# Nanobody variants against Protein sleepless

Target, Protein sleepless from Photinus pyralis: MYIKTLLATLFLVHAAVARLHCYECDSSKGHTNCQSGSGIDKVECEEPPQDAGQLCVAYSENVNGVTKYVRECAIEGATADYQTIPLCPSMKEEGRDLPKCETCGGNYCNDAPL

Starting nanobody, numbered sequentially along the chain: QVQLVESGGGLVQPGGSLRLSCAASGRTFKHYPINWVRQPPGKGLEWVSGISMANNKTTYADSVEGRFTIIRDNDKKMVYLQMTSLKTEDTAVYYCAKGLTFGFLELLDYEGQGTQVTVSS

Folding the sequences together gives this model.
Amino acid sequence: MYIKTLLATLFLVHAAVARLHCYECDSSKGHTNCQSGSGIDKVECEEPPQDAGQLCVAYSENVNGVTKYVRECAIEGATADYQTIPLCPSMKEEGRDLPKCETCGGNYCNDAPL
Amino acid sequence: QVQLVESGGGLVQPGGSLRLSCAASGRTFKHYPINWVRQPPGKGLEWVSGISMANNKTTYADSVEGRFTIIRDNDKKMVYLQMTSLKTEDTAVYYCAKGLTFGFLELLDYEGQGTQVTVSS
């Protein structure tokens, strides 16, 4: 007990990590260029909770016959079964129709055309 | 970090209704499942309800199913708990909580002060 607690405390003191930066847009909110990925806004993401991974995401989604395009900060996907799964599969499991969906972990990495 | 603030509690008679609100901050709010948990007087925490990141899946504890409805609005960064047919056993402090899953209290993060619901004649 004591040894594990001390080691965990020592390692936590050294974690100073720069925040992830992503492109951000949503074509359903009137943002143009979200599909192409050119000339879109950049944002700094907040730190994720509980050691969840920070990600950028870019996806297209069909909703009631209309395709929208989104790029944004995200976290690893989750399920009701206490499992962490990749975000894109997690969104598809909710019944969402996502012709394209990709995640990535580098700054401004969500730039691929949709 | 996503932060959550509860409101909307109050005193109500049995059979009454209340709507609790959970106001969120942060860009990634819409990617979290959100849960309501409650702490009745003198008891431990109880899970109440959960909602997936896109309003597609909702779950409820057996004790509230059919009476409570969880709803989220990702554009307004809000989660609601619509409570109807309230009973004295629903008296508790209610918290909204973030986490990567539903229904597992030990994995949920609830940082707010909660909102008191009192159901009494």

All structures and binding effects here were computed rather than measured, so experiments might show something different.

## 1. Y32L

The starting nanobody had no reliable placement on the target, so the partners of its Tyr32 were unknown. With leucine there, the design ranked better and became the parent. Leu32 rested against target Pro49 and Ile75, a nonpolar patch that probably suits a compact aliphatic side chain.

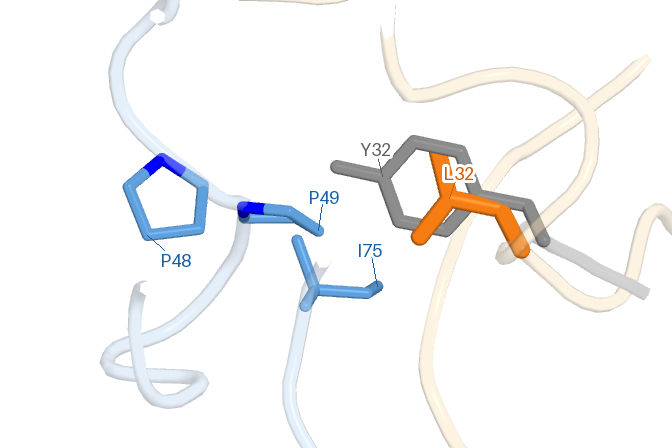
Y32L near target Pro48, Pro49 and Ile75, with the old side chain gray, the new one orange and target residues blue. These views use one predicted model apiece and draw its polar contacts as dashes; the text follows the consensus of the predictions, so the two can differ.

## 2. R27K + P33L

Binder Arg27 formed a salt bridge with target Glu24, touched Val43 and Cys73, and hydrogen-bonded through its backbone to Glu46. Binder Pro33 lay against target Ala78. Predicted binding was reduced, and the parent stayed. Lys27 kept the polar interactions but lost Cys73, while Leu33 only grazed Ala78. Looser packing at either position could be responsible.

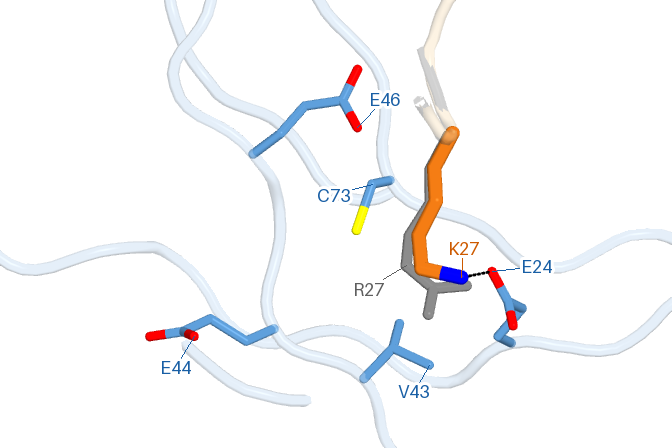
R27K among target Glu24, Val43, Glu46 and Cys73.

## 3. F102M + L107A

In the parent, Phe102 contacted target Ala80, and the Leu107 backbone hydrogen-bonded to target Gln50. The design scored about level with the parent and was not kept. Neither new residue held a steady contact, and binder Pro33 left target Ala78, suggesting that these interactions contributed little.

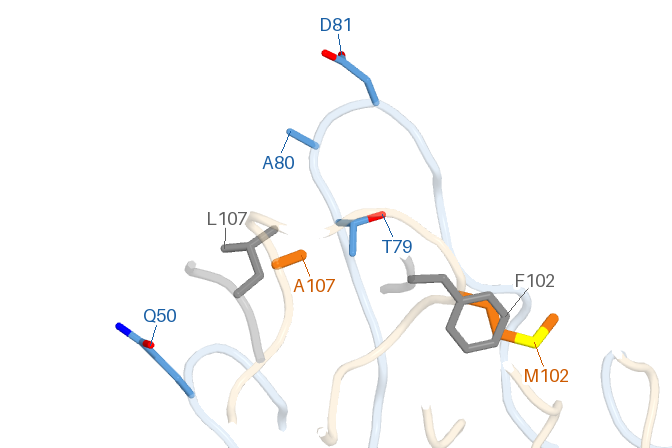
F102M + L107A with target Gln50, Thr79, Ala80 and Asp81.

## 4. L32Y + N56L

Binder Leu32 sat against target Pro49 and Ile75, and binder Asn56 against target Glu94. This design ranked far worse and was dropped. It could not be placed reliably on the target. Restoring the starting tyrosine was a plausible cause, although the pair alone could not separate the mutations.

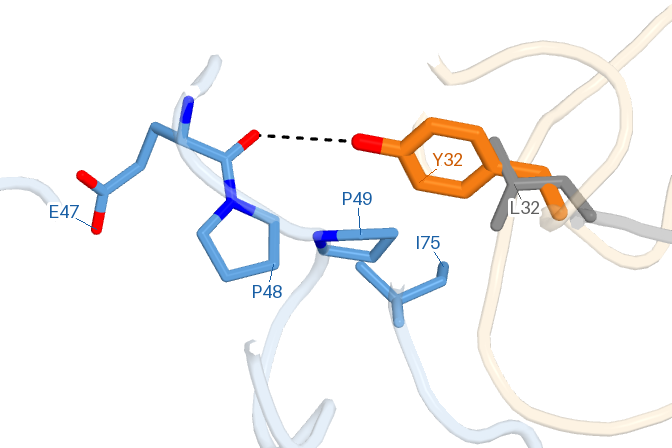
L32Y beside target Glu47, Pro48, Pro49 and Ile75.

## 5. L100F

The nanobody's Leu100 touched target Ala52 and Ala78. The modelled interface improved with phenylalanine, which was carried forward. Phe100 kept Ala52 and reached target Ile75, Glu76, Gly77 and Ile85, so the broader ring probably covered this surface more fully. Elsewhere, binder Leu107 gained target Ala80, while binder Pro33 and Phe104 lost target Ala78 and Tyr82, respectively.

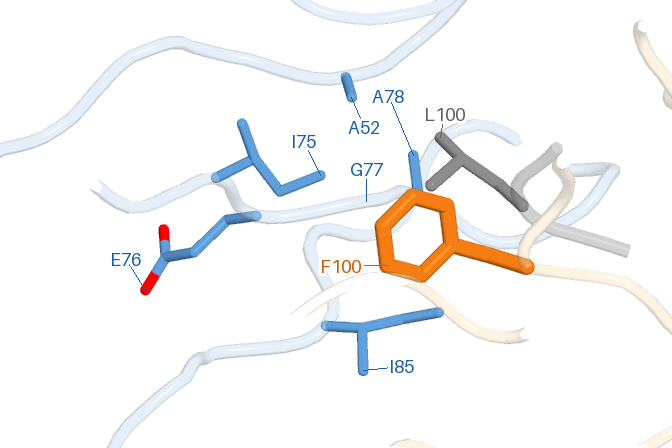
L100F with target Ala52, Ile75, Glu76, Gly77, Ala78 and Ile85.

## 6. T28D + L32K

Binder Thr28 hydrogen-bonded to target Glu46 and nestled against Cys73, Ala74 and Ile75, the last shared with binder Leu32. The design scored far below the parent and was discarded. No dependable binding mode emerged. Aspartate may have been repelled by Glu46, and lysine would put a charge on a nonpolar patch.

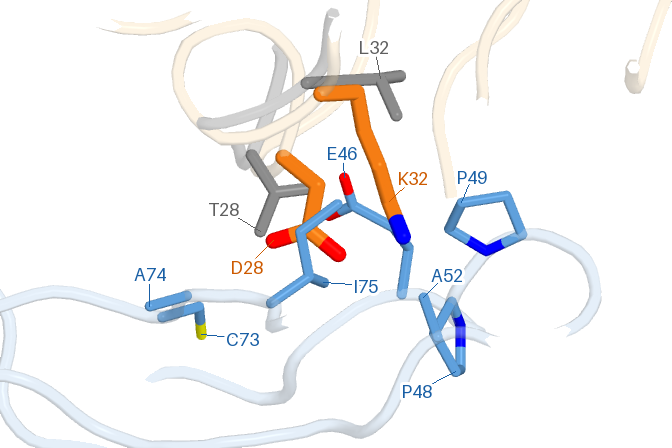
T28D + L32K laid onto the parent's pose, near target Glu46, Pro49, Cys73, Ala74 and Ile75.

## 7. K30G + L107W

The parent's Lys30 made a salt bridge with target Glu72 and a hydrogen bond to Tyr59, while its Leu107 touched target Ala80. Predicted binding was sharply reduced, so neither mutation was kept. The complex was too uncertain to assign contacts. Glycine cannot supply lysine's charged group, and tryptophan may have been too bulky.

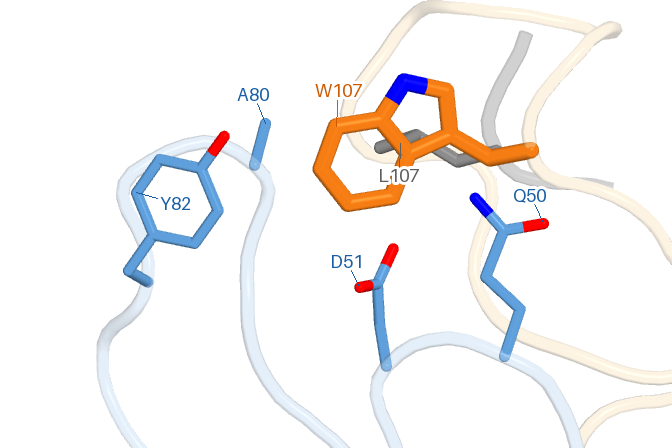
L107W superimposed on the parent's pose, with target Gln50, Asp51, Ala80 and Tyr82.

## 8. L32Q + N56R

Binder Leu32 contacted target Ile75, and binder Asn56 lay against target Glu94, hydrogen-bonding to its backbone. The pair was expected to reduce affinity greatly and was rejected. With no trustworthy placement, the cause remained open: polar glutamine may suit Ile75 poorly, or arginine may not fit beside Glu94 despite its complementary charge.

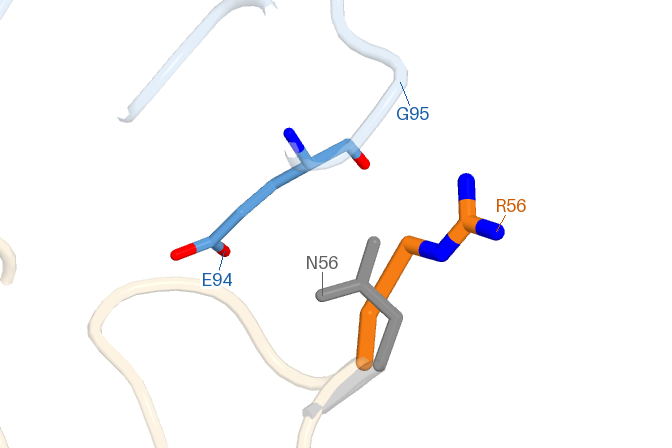
N56R laid onto the parent's pose beside target Glu94 and Gly95.

## 9. L32Y

Binder Leu32, resting on target Ile75, was now changed alone in the parent carrying Phe100. The modelled interface deteriorated, and leucine stayed. Tyr32 touched target Pro49 and Ile75, but binder Phe100 lost target Ala52 and Glu76, and binder Gln1 no longer lay against target Glu47. The larger ring apparently fitted at its neighbours' expense.

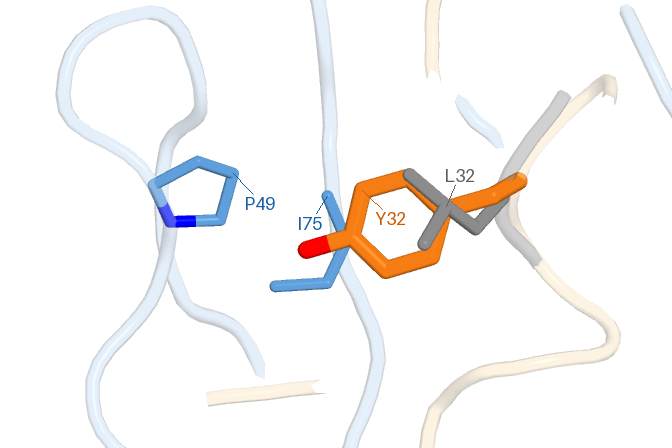
L32Y next to target Pro49 and Ile75.

## 10. N55G + N56L

Binder Asn55 had no stable partner, whereas Asn56 touched target Glu94 and hydrogen-bonded to its backbone. Predicted binding was improved, and both mutations entered the parent.

Gly55 and Leu56 each made backbone hydrogen bonds to Glu94. Binder Ser52 settled against Glu94 as Met53 left it, and binder Ala54 met target Arg96. Binder Lys57 traded its salt bridge with target Glu93 for a hydrogen bond to that residue's backbone. Glycine's flexibility may have let the loop wrap around Glu94, but neither mutation was tested alone.

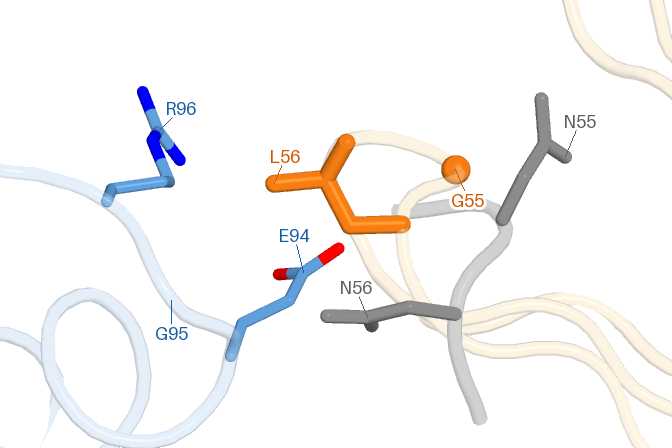
N55G + N56L alongside target Glu94, Gly95 and Arg96.

## 11. P33T + F104N

Neither Pro33 nor Phe104 of the parent had a lasting target contact. The design scored above the parent and replaced it. Thr33 and Asn104 had no steady partners either, and binder Leu32 lost a contact with target Pro49, so the contacts did not explain the gain.

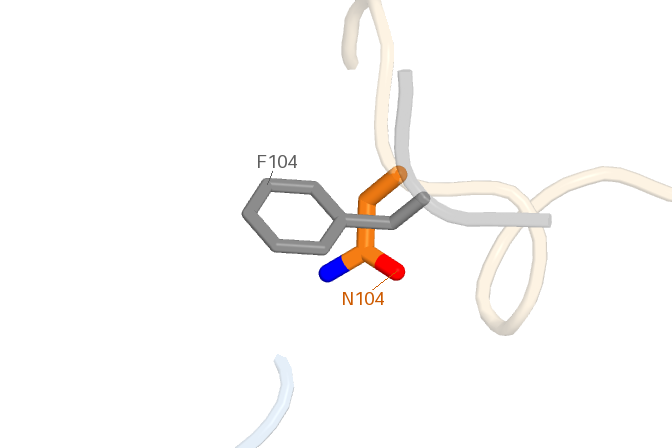
F104N, with no target residue close enough to draw.

## 12. T28R + S52T

Binder Thr28 hydrogen-bonded to target Glu46 and fitted against Cys73, Ala74 and Ile75, while binder Ser52 hydrogen-bonded to target Glu94. The design ranked far worse, leaving the parent in place.

Thr52 preserved serine's contacts. Arg28 bonded to target Gln54 and the Glu46 backbone but lost Cys73 and Ala74. Nearby, binder Arg27 lost target Val43, and binder Lys30 lost its bond to target Tyr59 and its close fit against Glu72. Arginine may have displaced this loop, though a cost from Thr52 could not be excluded.

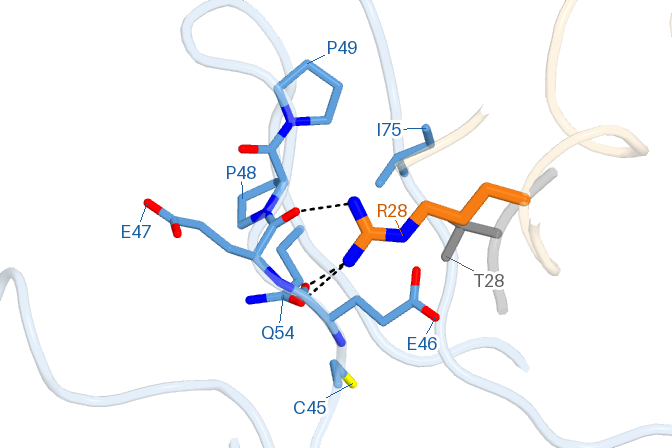
T28R among target Glu46, Pro49, Gln54 and Ile75.

## 13. R27N + L56I

The parent's Arg27 paired with target Glu24 and touched Val43, and its Leu56 made a backbone hydrogen bond to target Glu94. These mutations were expected to reduce affinity and were not retained. Asn27 kept only the backbone bond to target Glu46. Ile56 touched target Glu94 and Arg96 but lacked leucine's hydrogen bond. The missing charge pair or isoleucine's branching near the backbone could explain the decline.

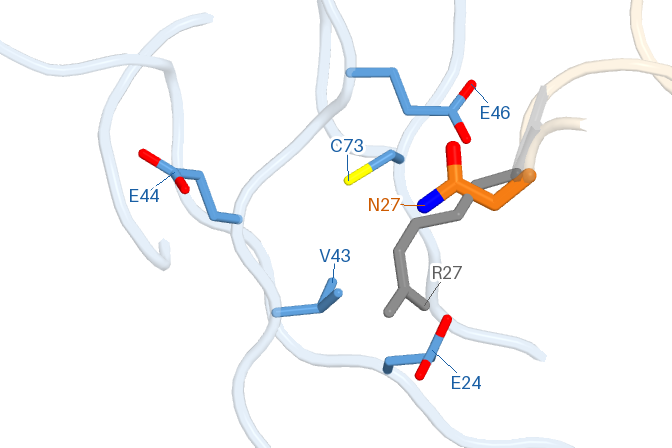
R27N near target Glu24, Val43, Glu46 and Cys73.

## 14. D109Q

Binder Asp109 made no consistent contact with the target. Predicted binding was essentially unchanged with glutamine, so aspartate remained. Gln109 reached target Gln50 and hydrogen-bonded to its backbone, perhaps merely replacing a bond to water.

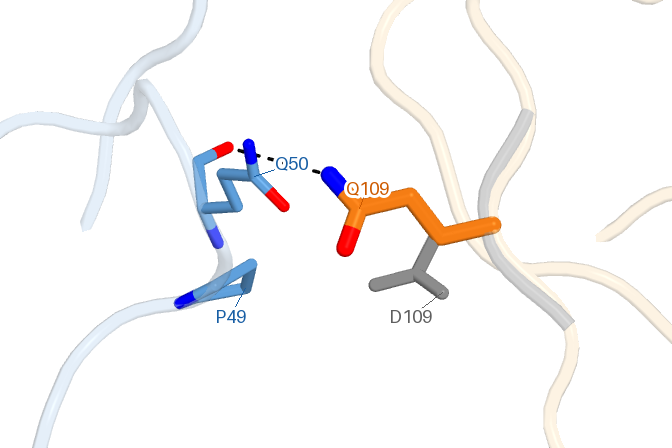
D109Q beside target Pro49 and Gln50.

## 15. H31F + L107G

Binder His31 hydrogen-bonded to target Glu72 and touched Ala74 and Leu87, while binder Leu107 met target Ala80. The design ranked about the same and was not adopted.

Phe31 lay against target Glu72, Ala74, Ile75 and Leu87, and binder Glu106 took over Ala80, which Gly107 did not reach. However, binder Thr28 lost target Cys73 and its bond to Glu46, and binder Arg27 shifted from target Val43 to Glu46. Added packing may have offset the lost hydrogen bonds.

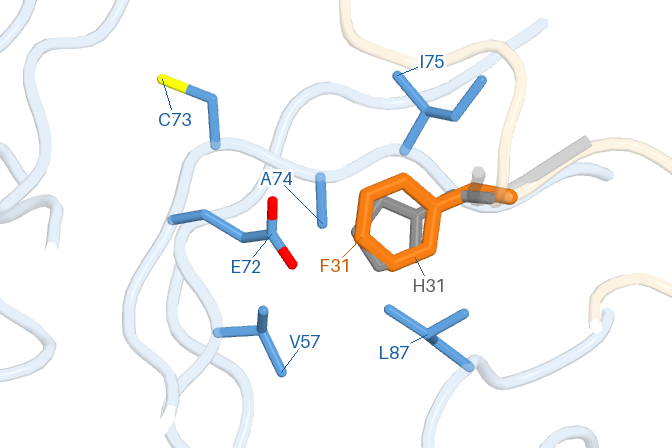
H31F with target Glu72, Ala74, Ile75 and Leu87.

## 16. S52N

The nanobody's Ser52 sat against target Glu94 and hydrogen-bonded to it. With asparagine, the design scored below the parent and was set aside. Asn52 kept those interactions, and binder Met53 gained contact and a backbone bond with Glu94, but binder Leu56 lost its own backbone bond there. The larger side chain probably shifted the loop's grip.

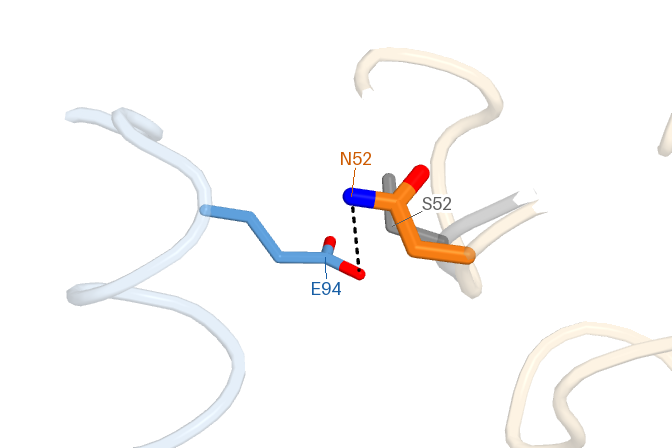
S52N next to target Glu94.

## 17. S52R + F100Q

Binder Ser52 bonded to target Glu94, and binder Phe100 covered target Ala52, Ile75, Glu76 and Gly77. The modelled interface deteriorated, and the parent stood.

Arg52 formed a salt bridge with target Glu93 and hydrogen bonds to Ser90 and the Ala78 backbone. Gln100 touched only Ala78, while binder His31 and Leu107 lost target Leu87 and Ala80, respectively. The new polar contacts may not have repaid the loss of the ring, or arginine may itself have been unfavorable.

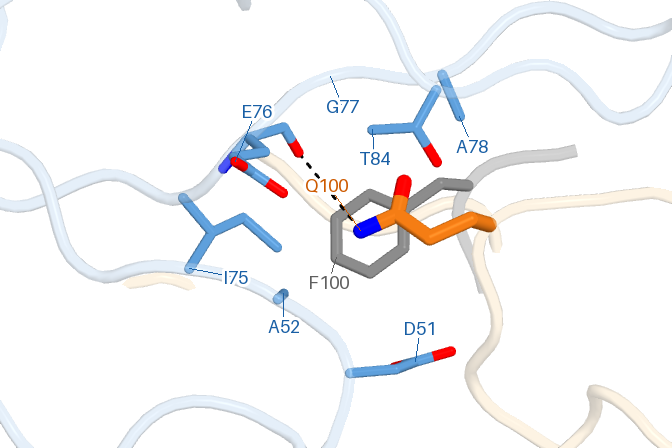
F100Q among target Ala52, Ile75, Glu76, Gly77 and Ala78.

## What the predictions favor

The best design was design 11, which carried Y32L + P33T + N55G + N56L + L100F + F104N and ranked far better than the start.

Its sequence: QVQLVESGGGLVQPGGSLRLSCAASGRTFKHLTINWVRQPPGKGLEWVSGISMAGLKTTYADSVEGRFTIIRDNDKKMVYLQMTSLKTEDTAVYYCAKGFTFGNLELLDYEGQGTQVTVSS

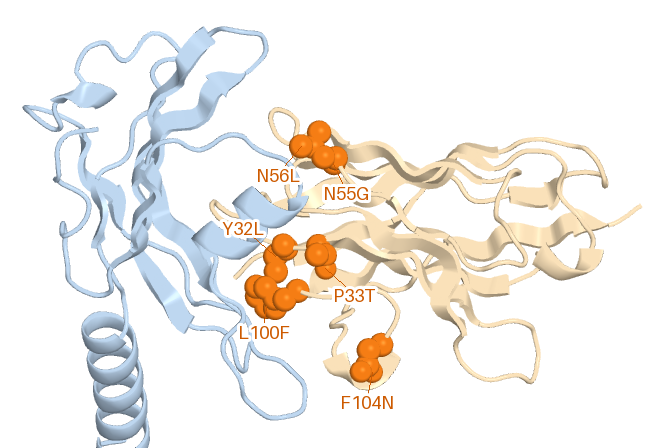
The whole final complex, with the target pale blue, the binder pale orange and side chains that differ from the start as orange spheres.

The predictions favor nonpolar cover around target Ile75, with leucine at binder position 32 and phenylalanine at 100, both supported by single mutations. Around that patch, they favor partners for the target's glutamates: binder Arg27 for Glu24, a small Thr28 for Glu46, and Lys30 and His31 for Glu72. That evidence came from paired mutations, in one of which phenylalanine was tolerated at 31.

At target Glu94, the preferred binder loop combines a small Ser52 with backbone hydrogen bonds from Ala54, Gly55 and Leu56, while its Met53 lies against Leu87, Ser90 and Met91 in a helical part of the target. Binder Thr33 and Asn104 were favored together for unclear reasons, and designs altering 102, 107 or 109 could rank level with their parent.

The predictions argue against tyrosine at binder position 32 and asparagine at 52. Less certainly, they disfavor charged or polar residues at 32, aspartate or arginine at 28, tryptophan at 107, and giving up Arg27, Lys30 or the ring at 100. Extra contacts were of little predicted value when they cost neighbouring residues their own.